The target is a four helix bundle protein from Spirosoma.

Target sequence: MSFTKRVRTLSFDSLYQLIDQAHHEINRRQQFIEHVPALRLRDLPLSVRARDLLYRTIAEKKKLVYWQDAEKLNLSETLKLLVAEDWMQIRYKNVKAYDEIRTAFHTYKAPLERYYGNIESNVSV

Starting binder: SEELERKIREAEHRLSLAIAFGEPKETIDAIFELIERLAKKLKDEEKRRRVEERVKKVKEMMAQ

Backbone model:
């Protein structure tokens, strides 16, 4: 059964609930798009080990005197700073930490891609 | 050649994003192929060699 046919089986009350839920989801996504590039690394849900490895990698690239200052970078700056080899070195040192970092960044994939790329978004209006 | 070098930098950035986000192997392989194709067009042999070395190193690290 297609989406259109499923929608046609809904009561008016169910249709209004669906509209309300869609508006909430759209607003949630727009909040991510507006704020994600400025989210700081300290805001990511990383374990101590994963966070330590990420911050030390950044510190080596930026030549930070205090490696803990890496926590002040936002996601956008981090993605501009670290290249493919850097991510692979993180994985080499600790695959579990790498998977944790990758999962945390994956949460923000869609808004970050729109920040850096042309998106042909003719999702119907 | 400045246009070509810009395209290579953009493709390498796209590669780093694909790796950072955990994109599928097929996507990453397509980006590798793009970078290699663009690098072969570089007239500066040292610049071409450096790009090819970076790609080879990342491939080796991914294969472990």
């Amino acid at each position: 059964m297609s989406f259109t046919k499923r929608v046609r089986t809904l009561s008016f009350d169910s249709l209004y609930q669906l509209i309300d839920q869609a508006h909430h989801e759209i607003n949630r996504r727009q909040q991510f798009i507006e704020h994600v590039p400025a989210l700081r690394l300290r805001d990511l849900p990383l374990s101590v080990r994963a966070r330590d490895l990420l911050y030390r990698t950044i510190a080596e690239k930026k030549k930070l005197v205090y490696w803990q200052d890496a926590e002040k970078l936002n996601l956008s700056e981090t993605l501009k700073l670290l290249v493919a080899e850097d991510w692979m070195q993180i994985r080499y040192k600790n695959v579990k930490a790498y998977d944790e970092i990758r999962t945390a960044f994956h949460t923000y994939k869609a808004p970050l891609e729109r920040y850096y790329g042309n998106i042909e978004s003719n999702v119907s209006v | 050649s400045e246009e070509l070098e810009r395209k290579i930098r953009e493709a390498e950035h796209r590669l780093s994003l694909a790796i950072a986000f955990g994109e599928p192997k097929e996507t990453i392989d397509a980006i590798f192929e793009l970078i290699e194709r663009l690098a072969k067009k570089l007239k500066d042999e040292e610049k071409r060699r450096r790009v090819e070395e970076r790609v080879k190193k990342v491939k080796e690290m991914m294969a472990q």

All structures and outcomes here are computed predictions, and none has been checked by experiment.

The first candidate pairs E10Q with S16A in the binder's first helix. E10 has no steady partner, while S16 rests against target V83. Under these swaps, interaction with the target is predicted to be favoured, so this becomes the working design. A16 keeps the V83 contact and Q10 grazes target N122. Alanine may suit both the helix and its nonpolar neighbour better than serine, though either swap could be responsible.

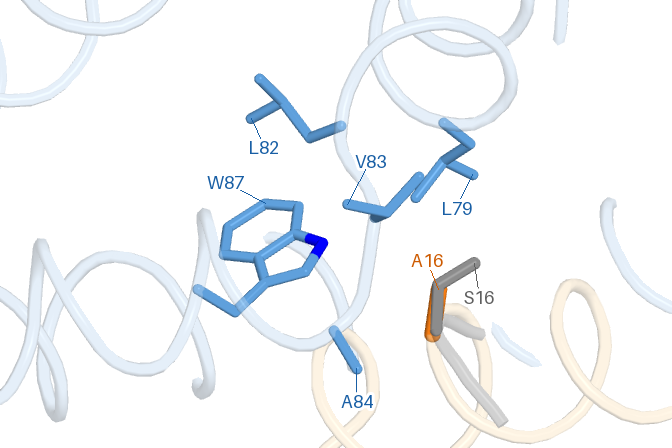
S16A near target V83, A84 and W87, with the old side chain gray, the new one orange and target residues blue. Here and below, any dashes link polar atoms that lie close in one sampled model; the discussion ignores those that don't recur across predictions.

Next come L15Y, A16S and F21I, all in helix 1. L15 touches target A84, A16 touches V83, and F21 nestles among L79, F105, K109 and L112, its backbone hydrogen bonding to H106. The thing to know about this trio is that it greatly weakens the predicted interaction. The binder can no longer be placed reliably. Losing the aromatic ring is a plausible cause, but it is not isolated here.

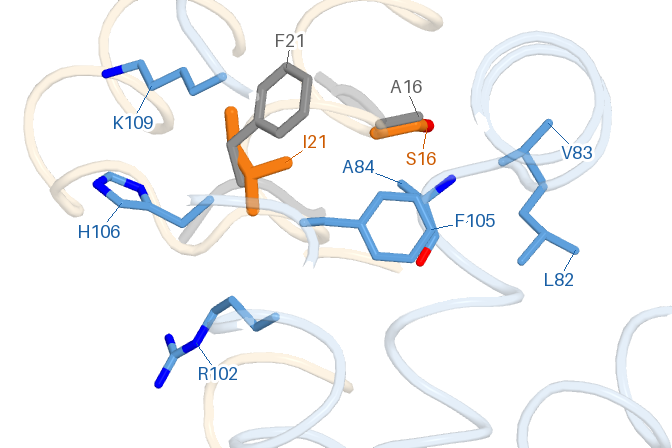
F21I and A16S laid onto the earlier pose, beside target V83, F105, H106 and K109.

Another candidate combines L17M, F21E and Q64V. L17 lies against target L79 and Y116, F21 occupies its largely hydrophobic pocket, and the terminal Q64 makes a backbone hydrogen bond to target R91. If the binder takes these swaps, its complex is expected to form far less readily. No dependable arrangement emerges, and burying a charge at position 21 is the likeliest problem.

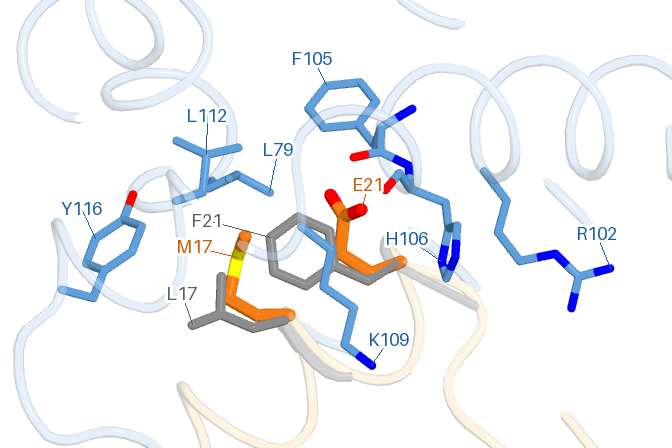
F21E and L17M overlaid on the earlier pose, with target L79, F105, L112 and Y116.

R14K, L34E and M62L put one swap in each helix. R14 has no steady contact, L34 brushes target V123, and M62 leans on target M88. Predicted binding after these swaps is worse than that of the working design. L62 still meets M88, K14 and E34 have no lasting partners, and binder Q64 loses its bond to target R91. That suggests a disturbance at the binder's C-terminal end.

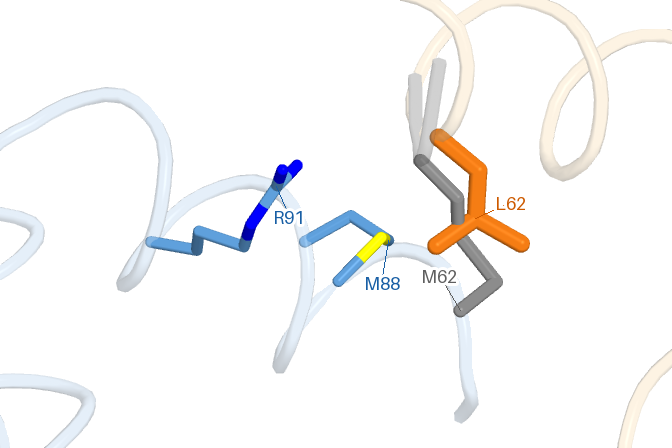
M62L beside target M88 and R91.

G22E changes the loop after helix 1, where glycine only skims target R102. Status of G22E: predicted affinity sharply diminished versus the working design. There is no trustworthy bound structure to inspect, but target D99 lies nearby and might repel the new carboxylate.

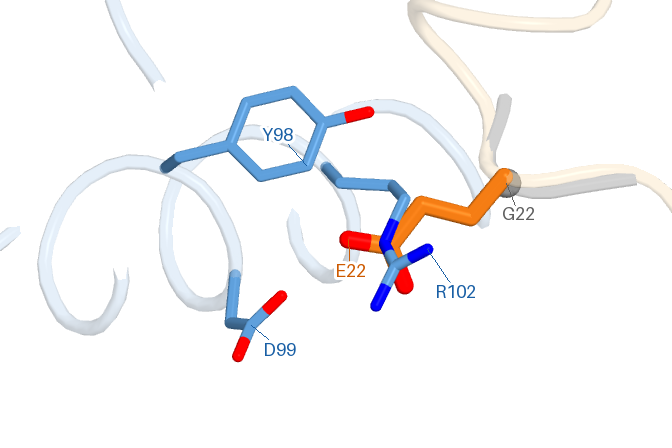
G22E superimposed on the earlier pose, near target Y98, D99 and R102.

L34P replaces the helix 2 leucine that brushes target V123. The L34P variant roughly keeps its predicted affinity, and the working design stays as it is. P34 makes no steady contact. Proline usually strains a helix, so the tolerance suggests this spot contributes little to the interface.

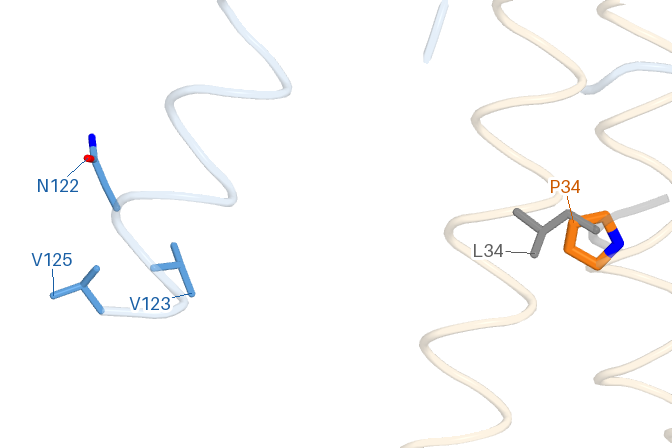
L34P with target N122, V123 and V125.

Now take I19T, E23I and M61E. I19 in helix 1 contacts target A84 and W87, while loop residue E23 lies against K109, close to the like-charged E113. M61 in helix 3 covers target M88 and Q89, with a backbone hydrogen bond to R91. Under this variant, interaction is predicted to be strongly disfavoured. The binder finds no clear placement, perhaps because two nonpolar contact residues turn polar at once.

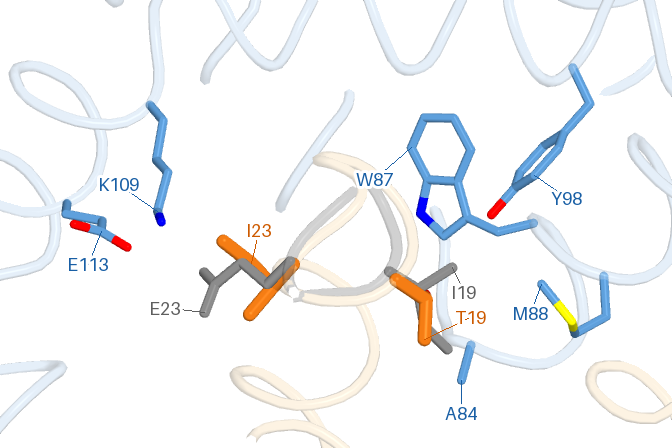
E23I and I19T placed on the earlier pose, with target A84, W87, K109 and E113.

M62L then appears alone, replacing the methionine against target M88. The thing to know about M62L is that it weakens the modelled interaction a great deal. Leucine still touches M88, so the contacts don't explain the drop. Its branched shape may fit this spot poorly.

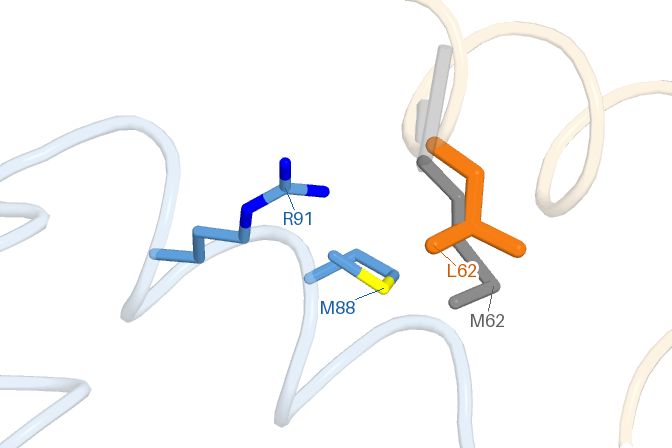
The single swap M62L, with target M88 and R91.

L17W and R37W introduce two tryptophans. L17 sits against target L79 and Y116, whereas R37 in helix 2 has no regular partner. With both swaps, the complex is expected to form much less readily. W17 keeps the old contacts and adds target L112 and E113, while W37 stays unengaged. The bulky ring may crowd binder F21, which also uses L79 and L112. Touching more residues need not mean fitting better.

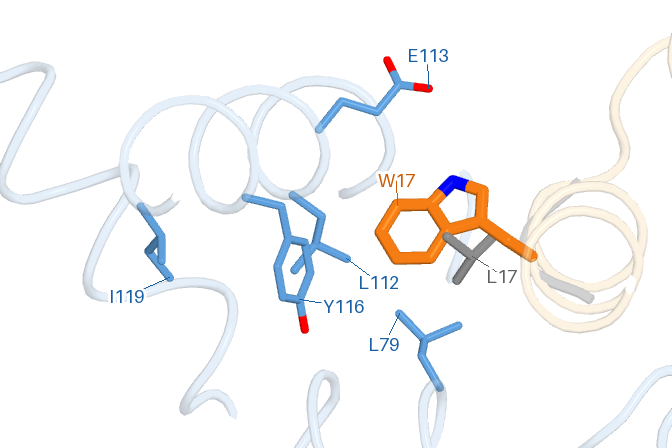
L17W among target L79, L112, E113 and Y116.

V58I and M62L both lie in helix 3, where V58 meets target A84 and M62 meets M88. Computed binding after this pair is worse than the working design's. I58 reaches target E85 as well as A84, and L62 stays on M88. The loss is smaller than with M62L alone, so V58I may partly compensate.

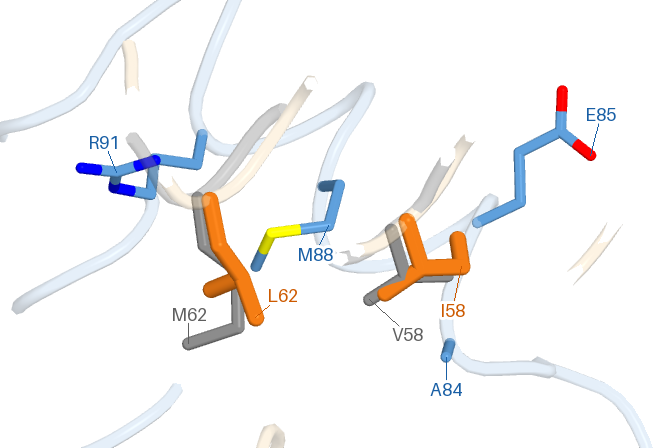
V58I and M62L facing target A84, E85, M88 and R91.

A16G removes the methyl group resting on target V83. Status of A16G: modelled affinity greatly diminished. The bound position becomes uncertain. Glycine probably costs both a small, snug contact and some stability in helix 1.

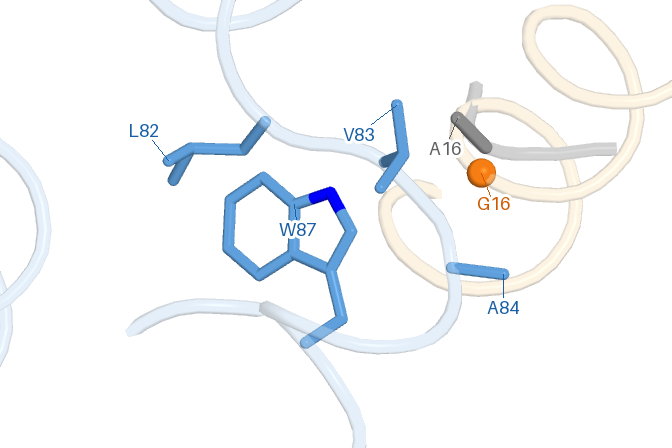
A16G next to target L82, V83, A84 and W87.

F21H changes only the ring seated among target L79, F105, K109 and L112. The F21H variant is predicted to lose much of its affinity. No convincing complex results. Histidine is aromatic but smaller and more polar, which suggests that this pocket needs a properly hydrophobic occupant.

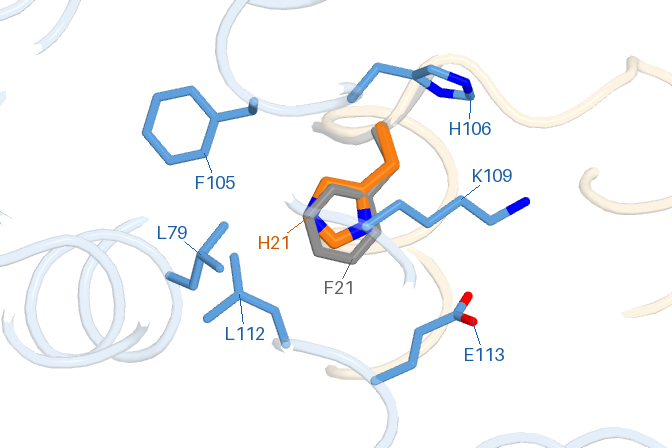
F21H mapped onto the earlier pose, amid target L79, F105, K109 and L112.

F21Y comes with L34R and M62Q, altering that same pocket residue, the light contact with target V123 and the contact with target M88. Under these swaps, the computed interaction is heavily disfavoured. The binder has no well-defined docking position. The pocket may not accommodate tyrosine's hydroxyl, although the other swaps could contribute.

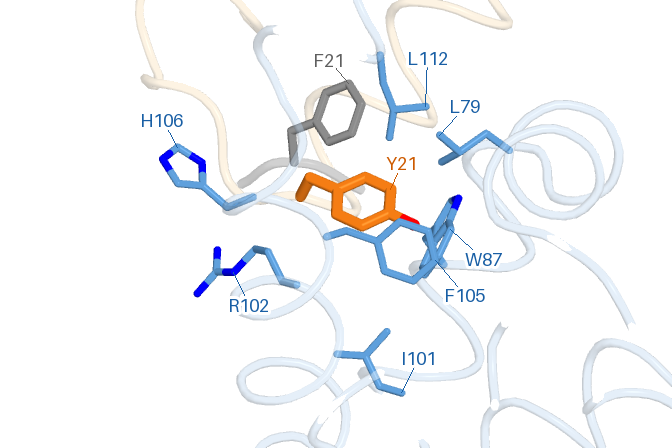
F21Y set onto the earlier pose, with target L79, W87, F105 and L112.

E23Q neutralises the loop glutamate lying against target K109 and near E113. The thing to know about E23Q is that it weakens the predicted interaction. Q23 holds no steady contact, so attraction to K109 may matter more than repulsion from E113.

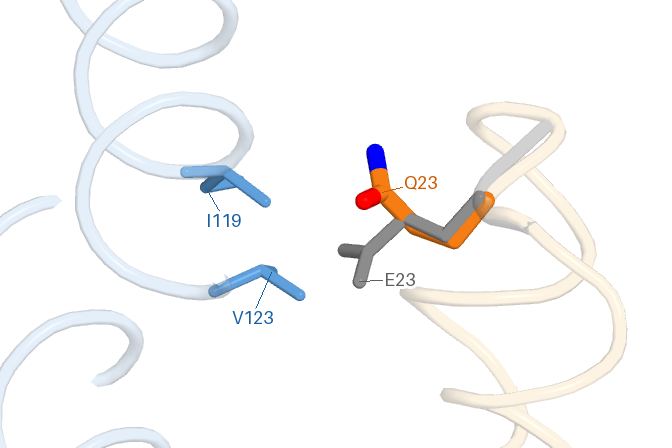
E23Q with the old binder laid onto the new pose, showing target I119 and V123.

The next candidate carries R37V, M61Y and Q64I. R37 has no steady partner, M61 lies over target M88 and Q89, and both M61 and Q64 make backbone hydrogen bonds to target R91. If the binder takes these swaps, its complex is expected to form far less readily. The binding geometry is unresolved. A rigid ring may be a poor substitute for flexible M61, but the effects can't be separated.

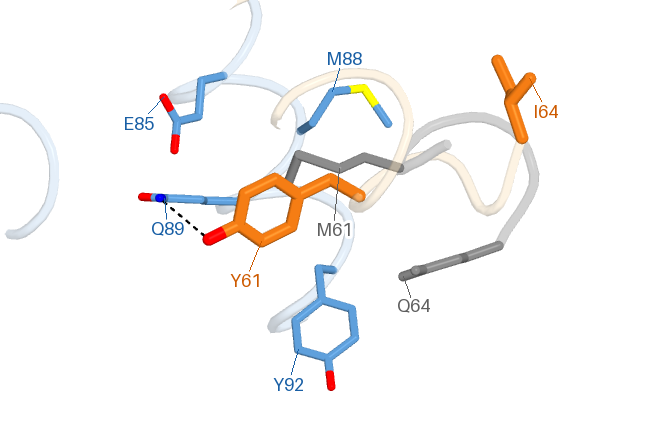
M61Y and Q64I with target E85, M88, Q89 and Y92.

G22Q revisits the loop glycine that skims target R102. Predicted binding after G22Q is better than that of the working design, so the swap is kept. Q22 rests against target R102 and H106 and hydrogen bonds to T103. Binder I19 also gains a contact with target M88 and a backbone hydrogen bond to R102. The neutral amide probably suits this polar patch because, unlike glutamate, it can donate hydrogen bonds and brings no charge near D99.

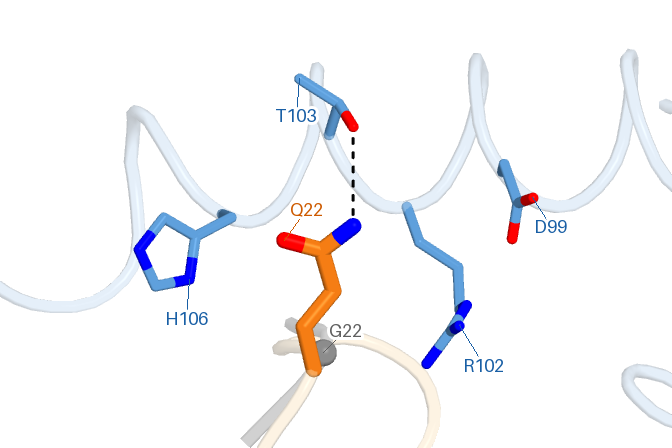
G22Q beside target D99, R102, T103 and H106.

Next are I19L, A20M and M62V. I19 now touches target A84, W87, M88 and Y98, its helix 1 neighbour A20 sits on W87, and M62 meets M88. Status of this trio: computed affinity greatly diminished. M20 reaches target L79, R102 and F105 besides W87, but L19 keeps only M88, and V62 merely grazes M88 and R91. Binder F21 trades target L79 and L112 for H106, and Q22 loses its bond to T103. The long M20 probably pushes F21 from its pocket.

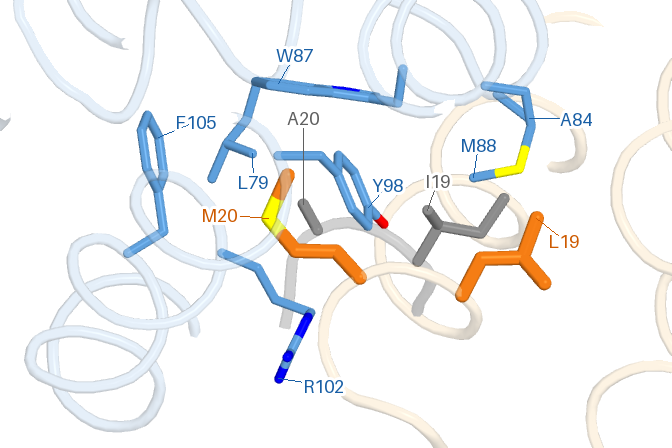
I19L and A20M among target L79, W87, M88, R102 and F105.

I19F, E23D and M62A alter that same isoleucine, the glutamate against target K109 and near E113 and E120, and the methionine on target M88. This variant gains predicted affinity and becomes the working design. F19 keeps target A84, W87, M88 and the backbone bond to R102, but loses Y98. D23 forms a salt bridge with K109, still near E113 but clear of E120. A62 gives up M88 and makes a backbone hydrogen bond to target R91. The shorter acid may place its charge better, though no swap can be credited alone.

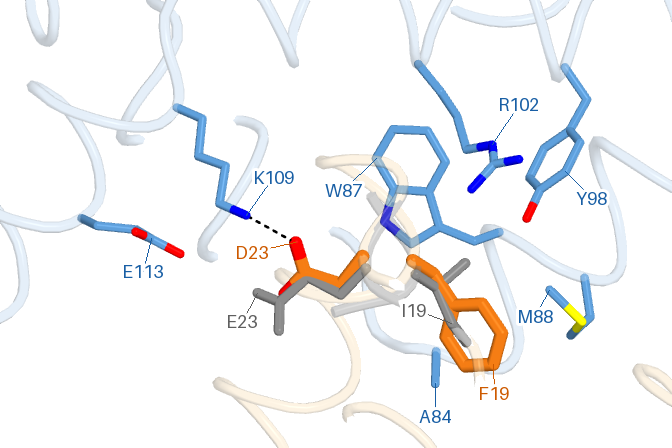
I19F and E23D with target A84, W87, M88, K109 and E113.

The best design carries E10Q, S16A, I19F, G22Q, E23D and M62A, and is predicted to bind far better than the starting binder.

Final binder: SEELERKIRQAEHRLALAFAFQDPKETIDAIFELIERLAKKLKDEEKRRRVEERVKKVKEMAAQ

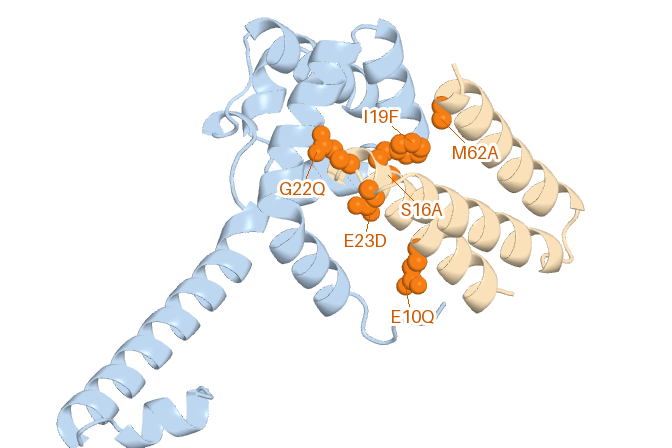
The whole final complex, with the target pale blue, the binder pale orange and side chains that differ from the start as orange spheres.

The predictions favour a nonpolar face on binder helix 1, centred on F21 in the pocket of target L79, F105, K109 and L112. Around it go leucines at 15 and 17, small alanines at 16 and 20, and phenylalanine or isoleucine at 19 over target W87. In the loop, they favour neutral glutamine at 22 for target T103 and an acid at 23 for K109. Helix 3 supplies the K57 salt bridge to target E85, nonpolar V58 and M61 over A84 and M88, and backbone hydrogen bonds to R91.

The clearest things to avoid are glycine at 16, histidine at 21, glutamate at 22, loss of the charge at 23 and leucine at 62. Other replacements for F21, and bulkier residues at 17 or 20, are also predicted to fare badly, though they appear only alongside other swaps.